The target is a lysozyme from Rhizobiaceae: MAINSASEQLIKSFEACKLTCYADAIGVPTIGWGTTKGLKKSDIGKKTITQSEADRLFSRDVAQFEKAVLGLVKVPLTPNQFGALVSFTYNCGSANLAASTLLKKVNAKDFAGAANEFARWNKAGGQVLAGLTRRRAAEATLFATP

The starting antibody Fv, numbered sequentially along each of its heavy and light chains, is: VH: QVQLQESGPGLVKPSETLSLTCTVSGFSISYSEWHWVRQAPGKGLEWLGVIIGAGVALYNTPFTSRLTISVDTSKNQFSLKLSSVTAADTAVYYCARFKDSVFDHWGQGTLVTVSS VL: EIVLTQSPDFQSVTPKEKVTITCRASQSVNKDLHWYQQKPDQSPKLLIKHASTLESGIPSRFSGSGSGTDFTLTINSLEAEDAATYYCQQVLGLPLTFGQGTKLEIK

Predicted complex (target, then binder):
């Protein structure tokens, strides 16, 4: 199962796209929508890709998160529910989804309760981050949209 | 260069629907947050809501029952509909792009007057 | 909802004076506070982002400071073109909110 257009655009609205390789916050070579695979430190500032190639890399990279959600969720999902969980997993990681009350409520078919659980995931290093607050609200809204 | 331009009727009758469109040039509407902000004459700025990419709208609480924000990606436009308007909805309406946690581009604004 | 309260509401100032405008948040917004300038019949213009970072193209006479709940916009040596209304804005919480504005006039 692949994310729908609304879900892809949601993820891309919160991710930066850089067509020249750069170092992320911890020095990891990164390009496109956050691709790190296959890059060397010597690529920083030098390797370039087209927008079309960045989008192809995104589709490849998002597949791992799609698989993680499909492996953890034990109930049928709508396309919007699936995409919201993929967006969450893209940002927060599959281990956090696996341990979450969000996932427990999804697997219990408590979708209204699950939608309310996204907001809890708005911190990094103990501090509320504005970007996470908006992203969680958008993911919850998508999840609740038929 | 990213540019935003509001368009729509400047006069709306009470109880009718206010409808505005923001045309975006120089950037794809699919990749940022797109907001509506209004300003009543002589008053401050009021955030109305946002559409994120092409699919997800979030609204300021007082407007959740009356406001719809939508997008047309083929025209690179997003729109506002505010139903059941009163004189209190008379304002200059701005569209704005939100990127890197700031409103970095604003439209020029369009005055909408609600009057009989 | 995070309420932003600016002070003063209005100030009449002489050119070359130093002007200080404050913004107080009802709860911490960390450094997720921005300052905008709005001249008559114009859209708002970003001046200061993230409490203290000057936006590109903005004159160095503008500066911002603060964190948490208390923030200050300073204009050193005011110029005639600085006659405008100034707004603080927080982006930490939803809804996004603005201060009520501070109108500066030149004598």

All structures and binding outcomes described here are computational predictions, not measurements.

## Variant 1: heavy S30T+L58R

Heavy Ser30, in CDR-H1, grazes target Gln9 and Ser13, while heavy Leu58, in CDR-H2, rests against target Ala137. Mutating both is predicted to be strongly deleterious, so the starting design remains the parent sequence. No reliable binding pose emerges. A long, charged arginine may suit the small, nonpolar alanine poorly, but the pair does not isolate either mutation.

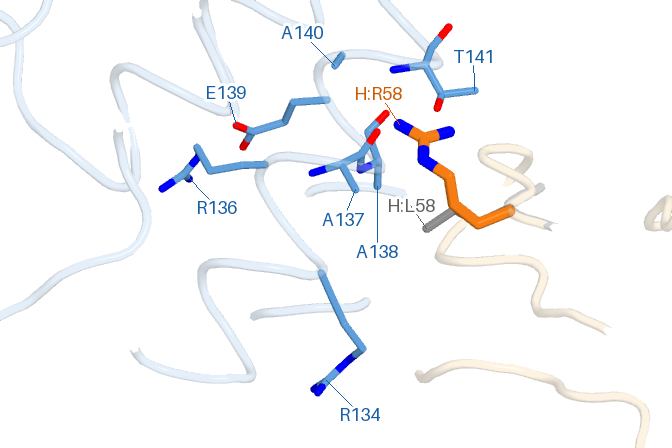
Heavy L58R is overlaid on the parent pose near target Ala137, Ala138 and Thr141, with the old side chain gray, the new one orange and target residues blue. Dashes in these pictures mark polar contacts in a single prediction; the description keeps to bonds found in a majority of the models.

## Variant 2: heavy I52H

Heavy Ile52 of CDR-H2 packs against target Phe14. Histidine here is predicted to be highly deleterious, and the antibody can no longer be placed with confidence. The phenyl ring probably prefers a branched hydrocarbon to a polar imidazole.

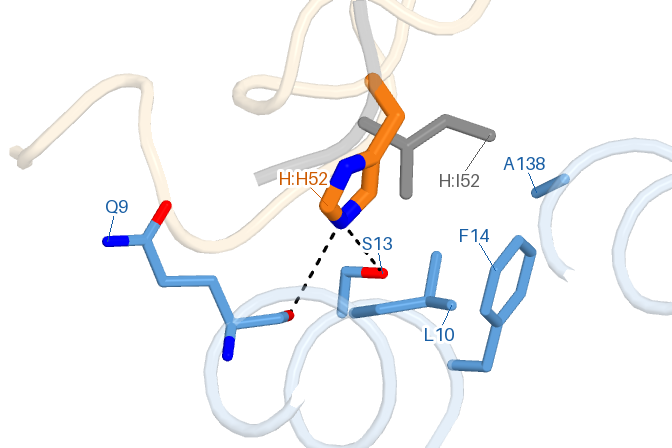
Heavy I52H is shown with target Leu10, Ser13 and Phe14.

## Variant 3: heavy S101D

In CDR-H3, heavy Ser101 only brushes target Arg134. The mutation to aspartate is predicted to be beneficial, and this variant becomes the parent sequence. Heavy Asp101 forms a salt bridge with the arginine, which already pairs with heavy Glu33. A guanidinium group can engage two carboxylates at once, and the added charge pairing likely explains the gain.

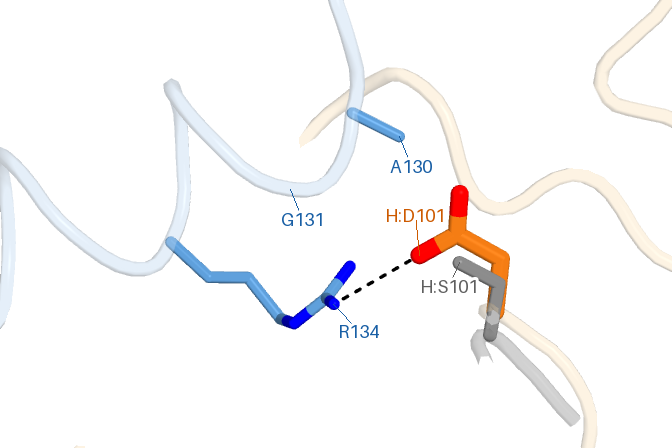
Heavy S101D is shown with target Ala130, Gly131 and Arg134.

## Variant 4: heavy S30N

In the new parent sequence, heavy Ser30 lies against target Gln9. Asparagine is predicted to be neutral and is not carried forward. It meets the same glutamine, suggesting that either small polar side chain serves.

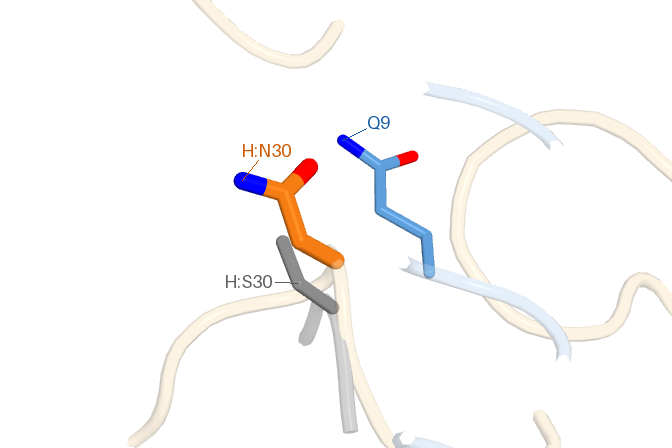
Heavy S30N appears beside target Gln9.

## Variant 5: heavy Y31E + light L92S

Heavy Tyr31 of CDR-H1 leans on target Lys12, and light Leu92 of CDR-L3 covers target Val128, Leu129 and Ala130. Together, the mutations are predicted to be deleterious. Heavy Glu31 contacts target Trp33 instead, and heavy Ala54 gains packing against target Gln9, but light Ser92 only skims target Val128, Ala130 and Thr133. Both mutations remove nonpolar surface, so either could contribute.

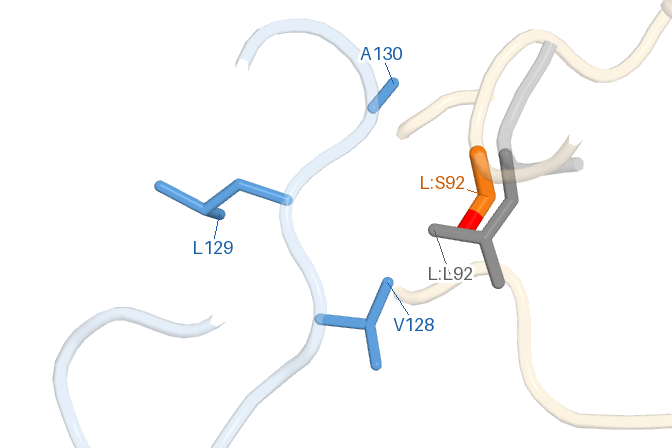
Light L92S is shown with target Val128, Leu129 and Ala130.

## Variant 6: heavy G53Y

Heavy Gly53, in CDR-H2, hydrogen bonds through its backbone to target Ser13. The prediction for tyrosine is strongly deleterious. The new side chain lies against target Ala6, Gln9 and Leu10 and hydrogen bonds to the Ala6 backbone, while the Ser13 bond disappears. These added contacts do not explain the result. Glycine may allow a close approach or loop shape that larger residues disturb.

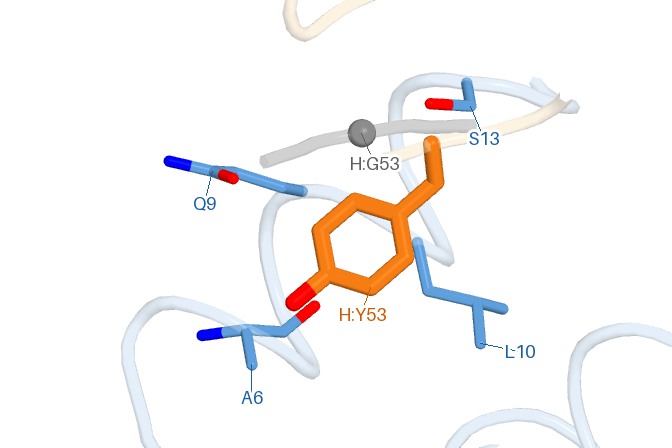
Heavy G53Y is drawn with target Ala6, Gln9, Leu10 and Ser13.

## Variant 7: heavy V56W

Heavy Val56 of CDR-H2 nestles among target Leu10, Ala138, Thr141 and Leu142. Tryptophan is predicted to be severely deleterious, leaving no dependable pose. Although it is hydrophobic, its indole is probably too large for this patch between helices.

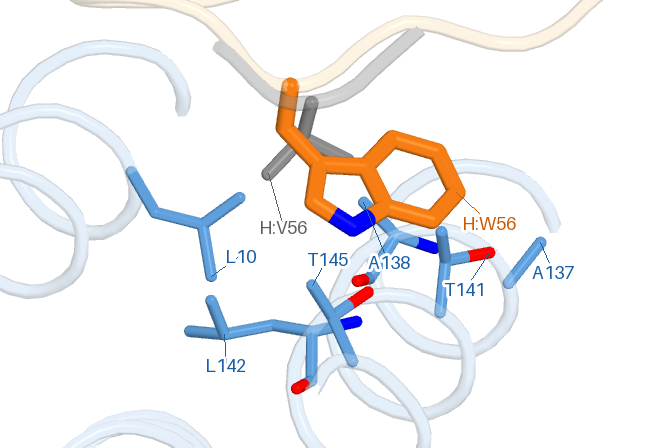
Heavy V56W is overlaid on the parent pose among target Leu10, Ala138, Thr141 and Leu142.

## Variant 8: heavy D101L + light D32L

Heavy Asp101 holds its salt bridge to target Arg134, and light Asp32 of CDR-L1 sits against target Ala130. Replacing both with leucine is predicted to be strongly deleterious, and the modelled complex becomes uncertain. Leucine cannot form the salt bridge, which is a plausible cause, though the light chain mutation may also matter.

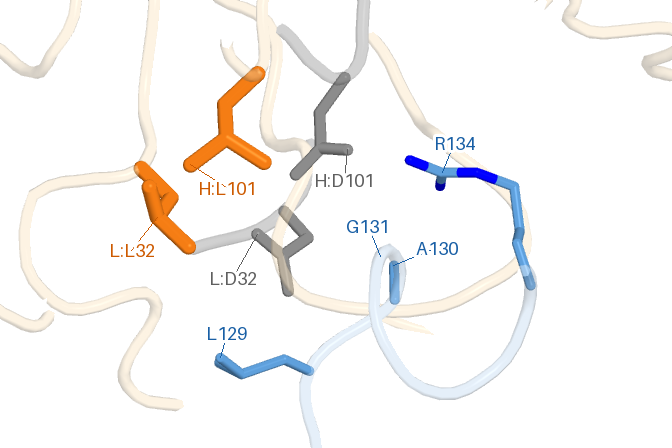
Heavy D101L + light D32L is shown with target Ala130 and Arg134.

## Variant 9: heavy S30T+I52N

Heavy Ser30 contacts target Gln9, and heavy Ile52 contacts target Phe14. This pair of mutations is predicted to be highly deleterious, with no trustworthy pose. The result fits variant 2, where a polar replacement for the isoleucine is costly by itself, but the threonine's share cannot be separated.

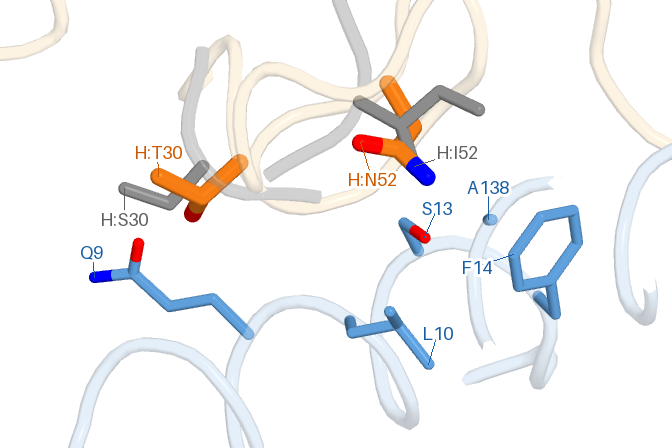
Heavy S30T+I52N appears with target Gln9, Ser13 and Phe14.

## Variant 10: heavy G53N

Asparagine replaces heavy Gly53, whose backbone bonds to target Ser13. A strongly deleterious effect is predicted, and the antibody finds no convincing placement. Asparagine can often adopt backbone angles typical of glycine, so its poor showing hints that space is the constraint.

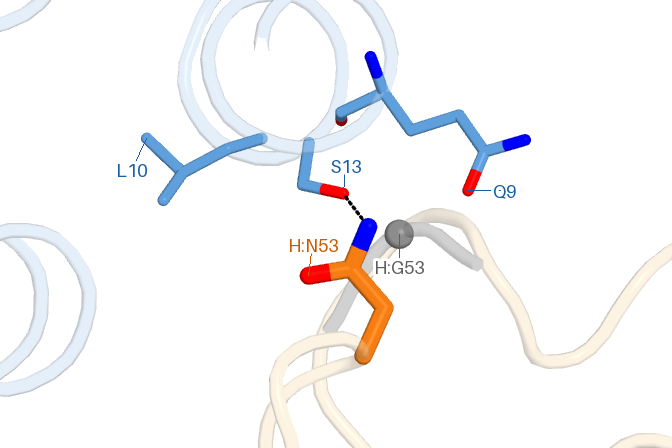
Heavy G53N is shown with target Gln9, Leu10 and Ser13.

## Variant 11: heavy G53Q

The same heavy Gly53, next to target Ser13, now becomes glutamine. This mutation is predicted to be severely deleterious and gives no reliable pose. With aromatic, short polar and longer polar replacements all faring badly, the absence of a side chain seems to be what counts.

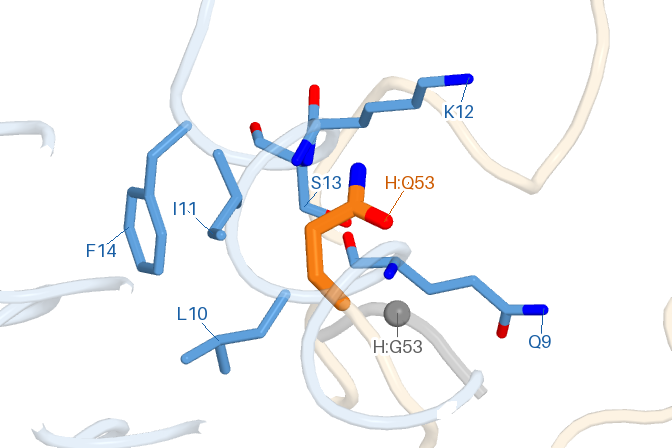
Heavy G53Q is overlaid on the parent pose beside target Gln9, Leu10 and Ser13.

## Variant 12: light L92D

Light Leu92 spans target Val128, Leu129 and Ala130, where a loop runs into a helix. Aspartate is predicted to be deleterious. Like serine in variant 5, it makes only glancing contact with target Val128, Ala130 and Thr133. A short, charged side chain presumably covers this nonpolar stretch poorly.

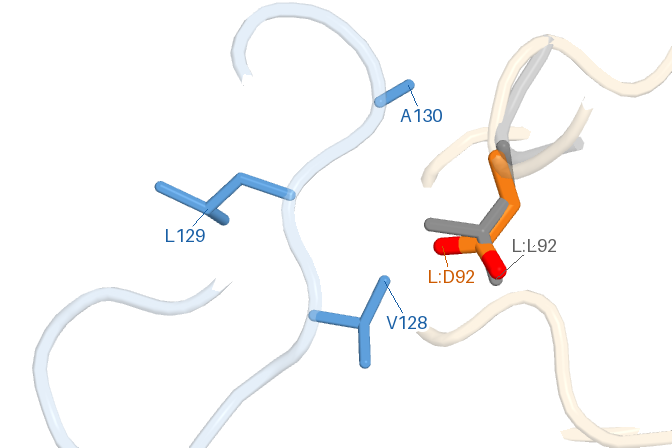
Light L92D is drawn with target Val128, Leu129 and Ala130.

## Variant 13: heavy S32Q+A54P

Heavy Ser32 of CDR-H1 just reaches target Ser13, and heavy Ala54 of CDR-H2 makes a backbone hydrogen bond to target Gln9. The combination is predicted to be strongly beneficial, and both mutations join heavy S101D in the parent sequence.

Heavy Gln32 still only brushes target Ser13, while heavy Pro54 trades the hydrogen bond for packing against target Gln9. Heavy Tyr31 also gains contact with that glutamine, light Leu94 reaches target Thr133, and heavy Gly53 loses its bond to target Ser13. Proline restricts the backbone and may hold CDR-H2 in a favorable shape, but neither mutation is tested alone, so the credit belongs to the pair.

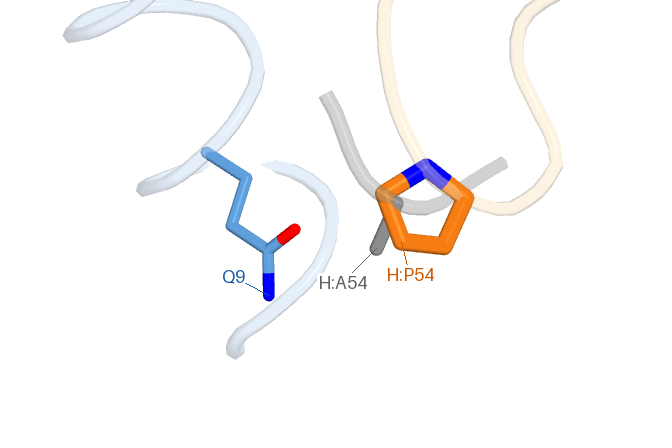
Heavy A54P appears beside target Gln9.

## Variant 14: heavy Y31Q + light L92T

Heavy Tyr31 now lies against target Gln9, Lys12 and Trp33, and light Leu92 still covers target Val128 through Ala130. Changing both is predicted to be deleterious. Heavy Gln31 merely grazes target Lys12, Ser13 and Trp33. Light Thr92 keeps target Val128 and adds a backbone hydrogen bond to target Thr133. Elsewhere, heavy Gly53 regains its bond to target Ser13, and light Val91 meets target Ala130. These gains apparently do not repay the lost packing.

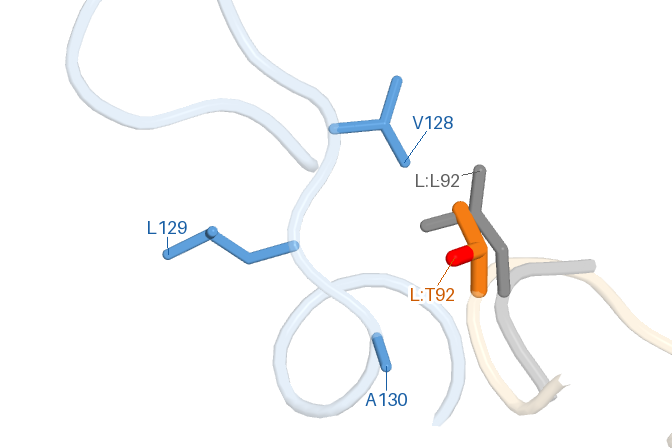
Light L92T is shown with target Val128, Leu129 and Ala130.

## Variant 15: heavy Y31M

Here heavy Tyr31, in contact with target Gln9, Lys12 and Trp33, is mutated alone. Methionine is predicted to be strongly deleterious. It keeps no stable contact with the target, suggesting that a flexible chain cannot stand in for the flat ring. The contacts do not fully explain why the double mutants at this position suffer less.

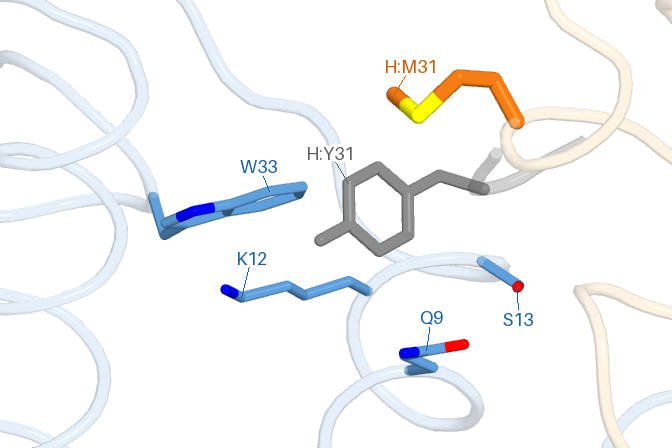
Heavy Y31M is drawn with target Gln9, Lys12, Ser13 and Trp33.

## Variant 16: heavy V56E+A57V

Heavy Val56 now rests on target Ala138 and Leu142, while its CDR-H2 neighbor, heavy Ala57, skims target Thr141. For this pair the prediction is highly deleterious, and no credible pose results. Burying a carboxylate against nonpolar residues is probably costly, although the extra bulk of heavy Val57 could contribute.

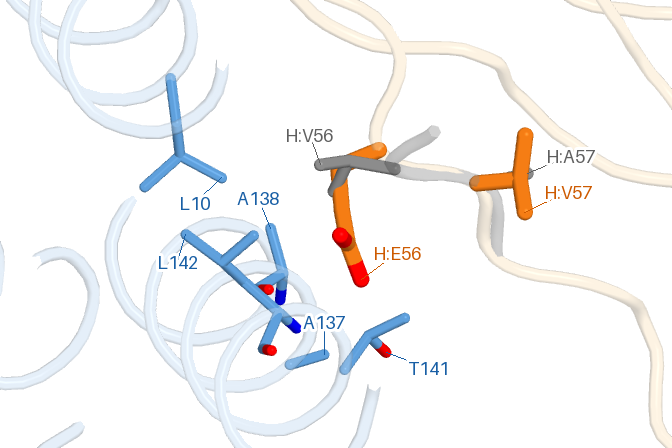
Heavy V56E+A57V is overlaid on the parent pose near target Ala138, Thr141 and Leu142.

## Variant 17: heavy L58K

Lysine replaces heavy Leu58, which sits against target Ala137. The mutation is predicted to be strongly deleterious, leaving the pose uncertain. As with arginine in variant 1, a positive side chain likely suits this nonpolar contact poorly, and nearby target Arg134 may add repulsion.

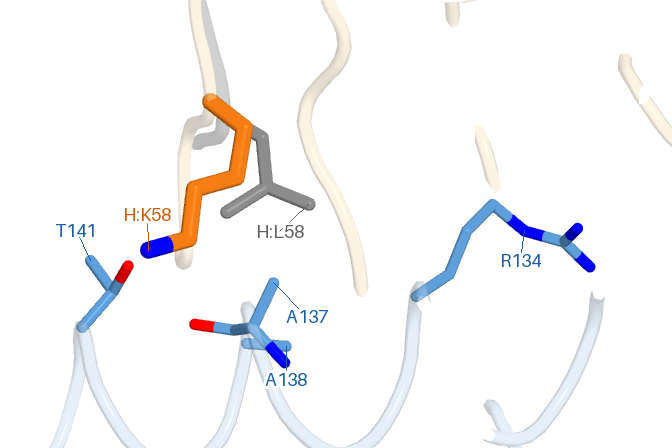
Heavy L58K is overlaid on the parent pose with target Arg134, Ala137, Ala138 and Thr141.

## What the predictions favor

The best design is variant 13, which carries heavy S32Q+A54P+S101D and is predicted to be far better than the start: VH: QVQLQESGPGLVKPSETLSLTCTVSGFSISYQEWHWVRQAPGKGLEWLGVIIGPGVALYNTPFTSRLTISVDTSKNQFSLKLSSVTAADTAVYYCARFKDDVFDHWGQGTLVTVSS VL: EIVLTQSPDFQSVTPKEKVTITCRASQSVNKDLHWYQQKPDQSPKLLIKHASTLESGIPSRFSGSGSGTDFTLTINSLEAEDAATYYCQQVLGLPLTFGQGTKLEIK

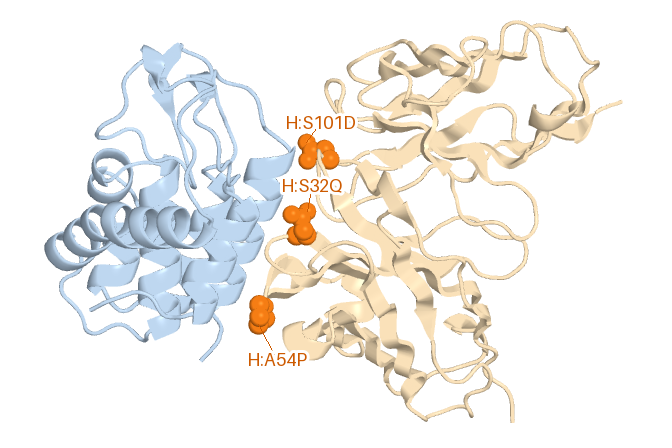
The final complex shows the target in pale blue and the antibody in pale orange, with the side chains changed by heavy S32Q+A54P+S101D as orange spheres.

The predictions favor an interface built around target Arg134, with acidic side chains at heavy 33 and 101 pairing with its charge, and heavy Phe98 and light Leu94 packing against it. Around this center they favor moderately sized aliphatic residues: heavy Ile52 on target Phe14, heavy Val56 on target Ala138 and Leu142, heavy Leu58 on target Ala137, and light Leu92 across target Val128 to Ala130. Light Asn30 adds hydrogen bonds to target Gln127 and the Val128 backbone. Like heavy Glu33, heavy Phe98 and light Leu94, it is never mutated, so its role rests on modelled contacts alone.

Along the target helix bearing Gln9, Lys12 and Ser13, the preferred arrangement is an aromatic tyrosine at heavy 31, glycine at heavy 53, and heavy Gln32 together with Pro54. Heavy 30 accepts serine or asparagine. The predictions disfavor added bulk at heavy 53 or 56, polar or charged replacements at the aliphatic contacts, and loss of the ring at heavy 31.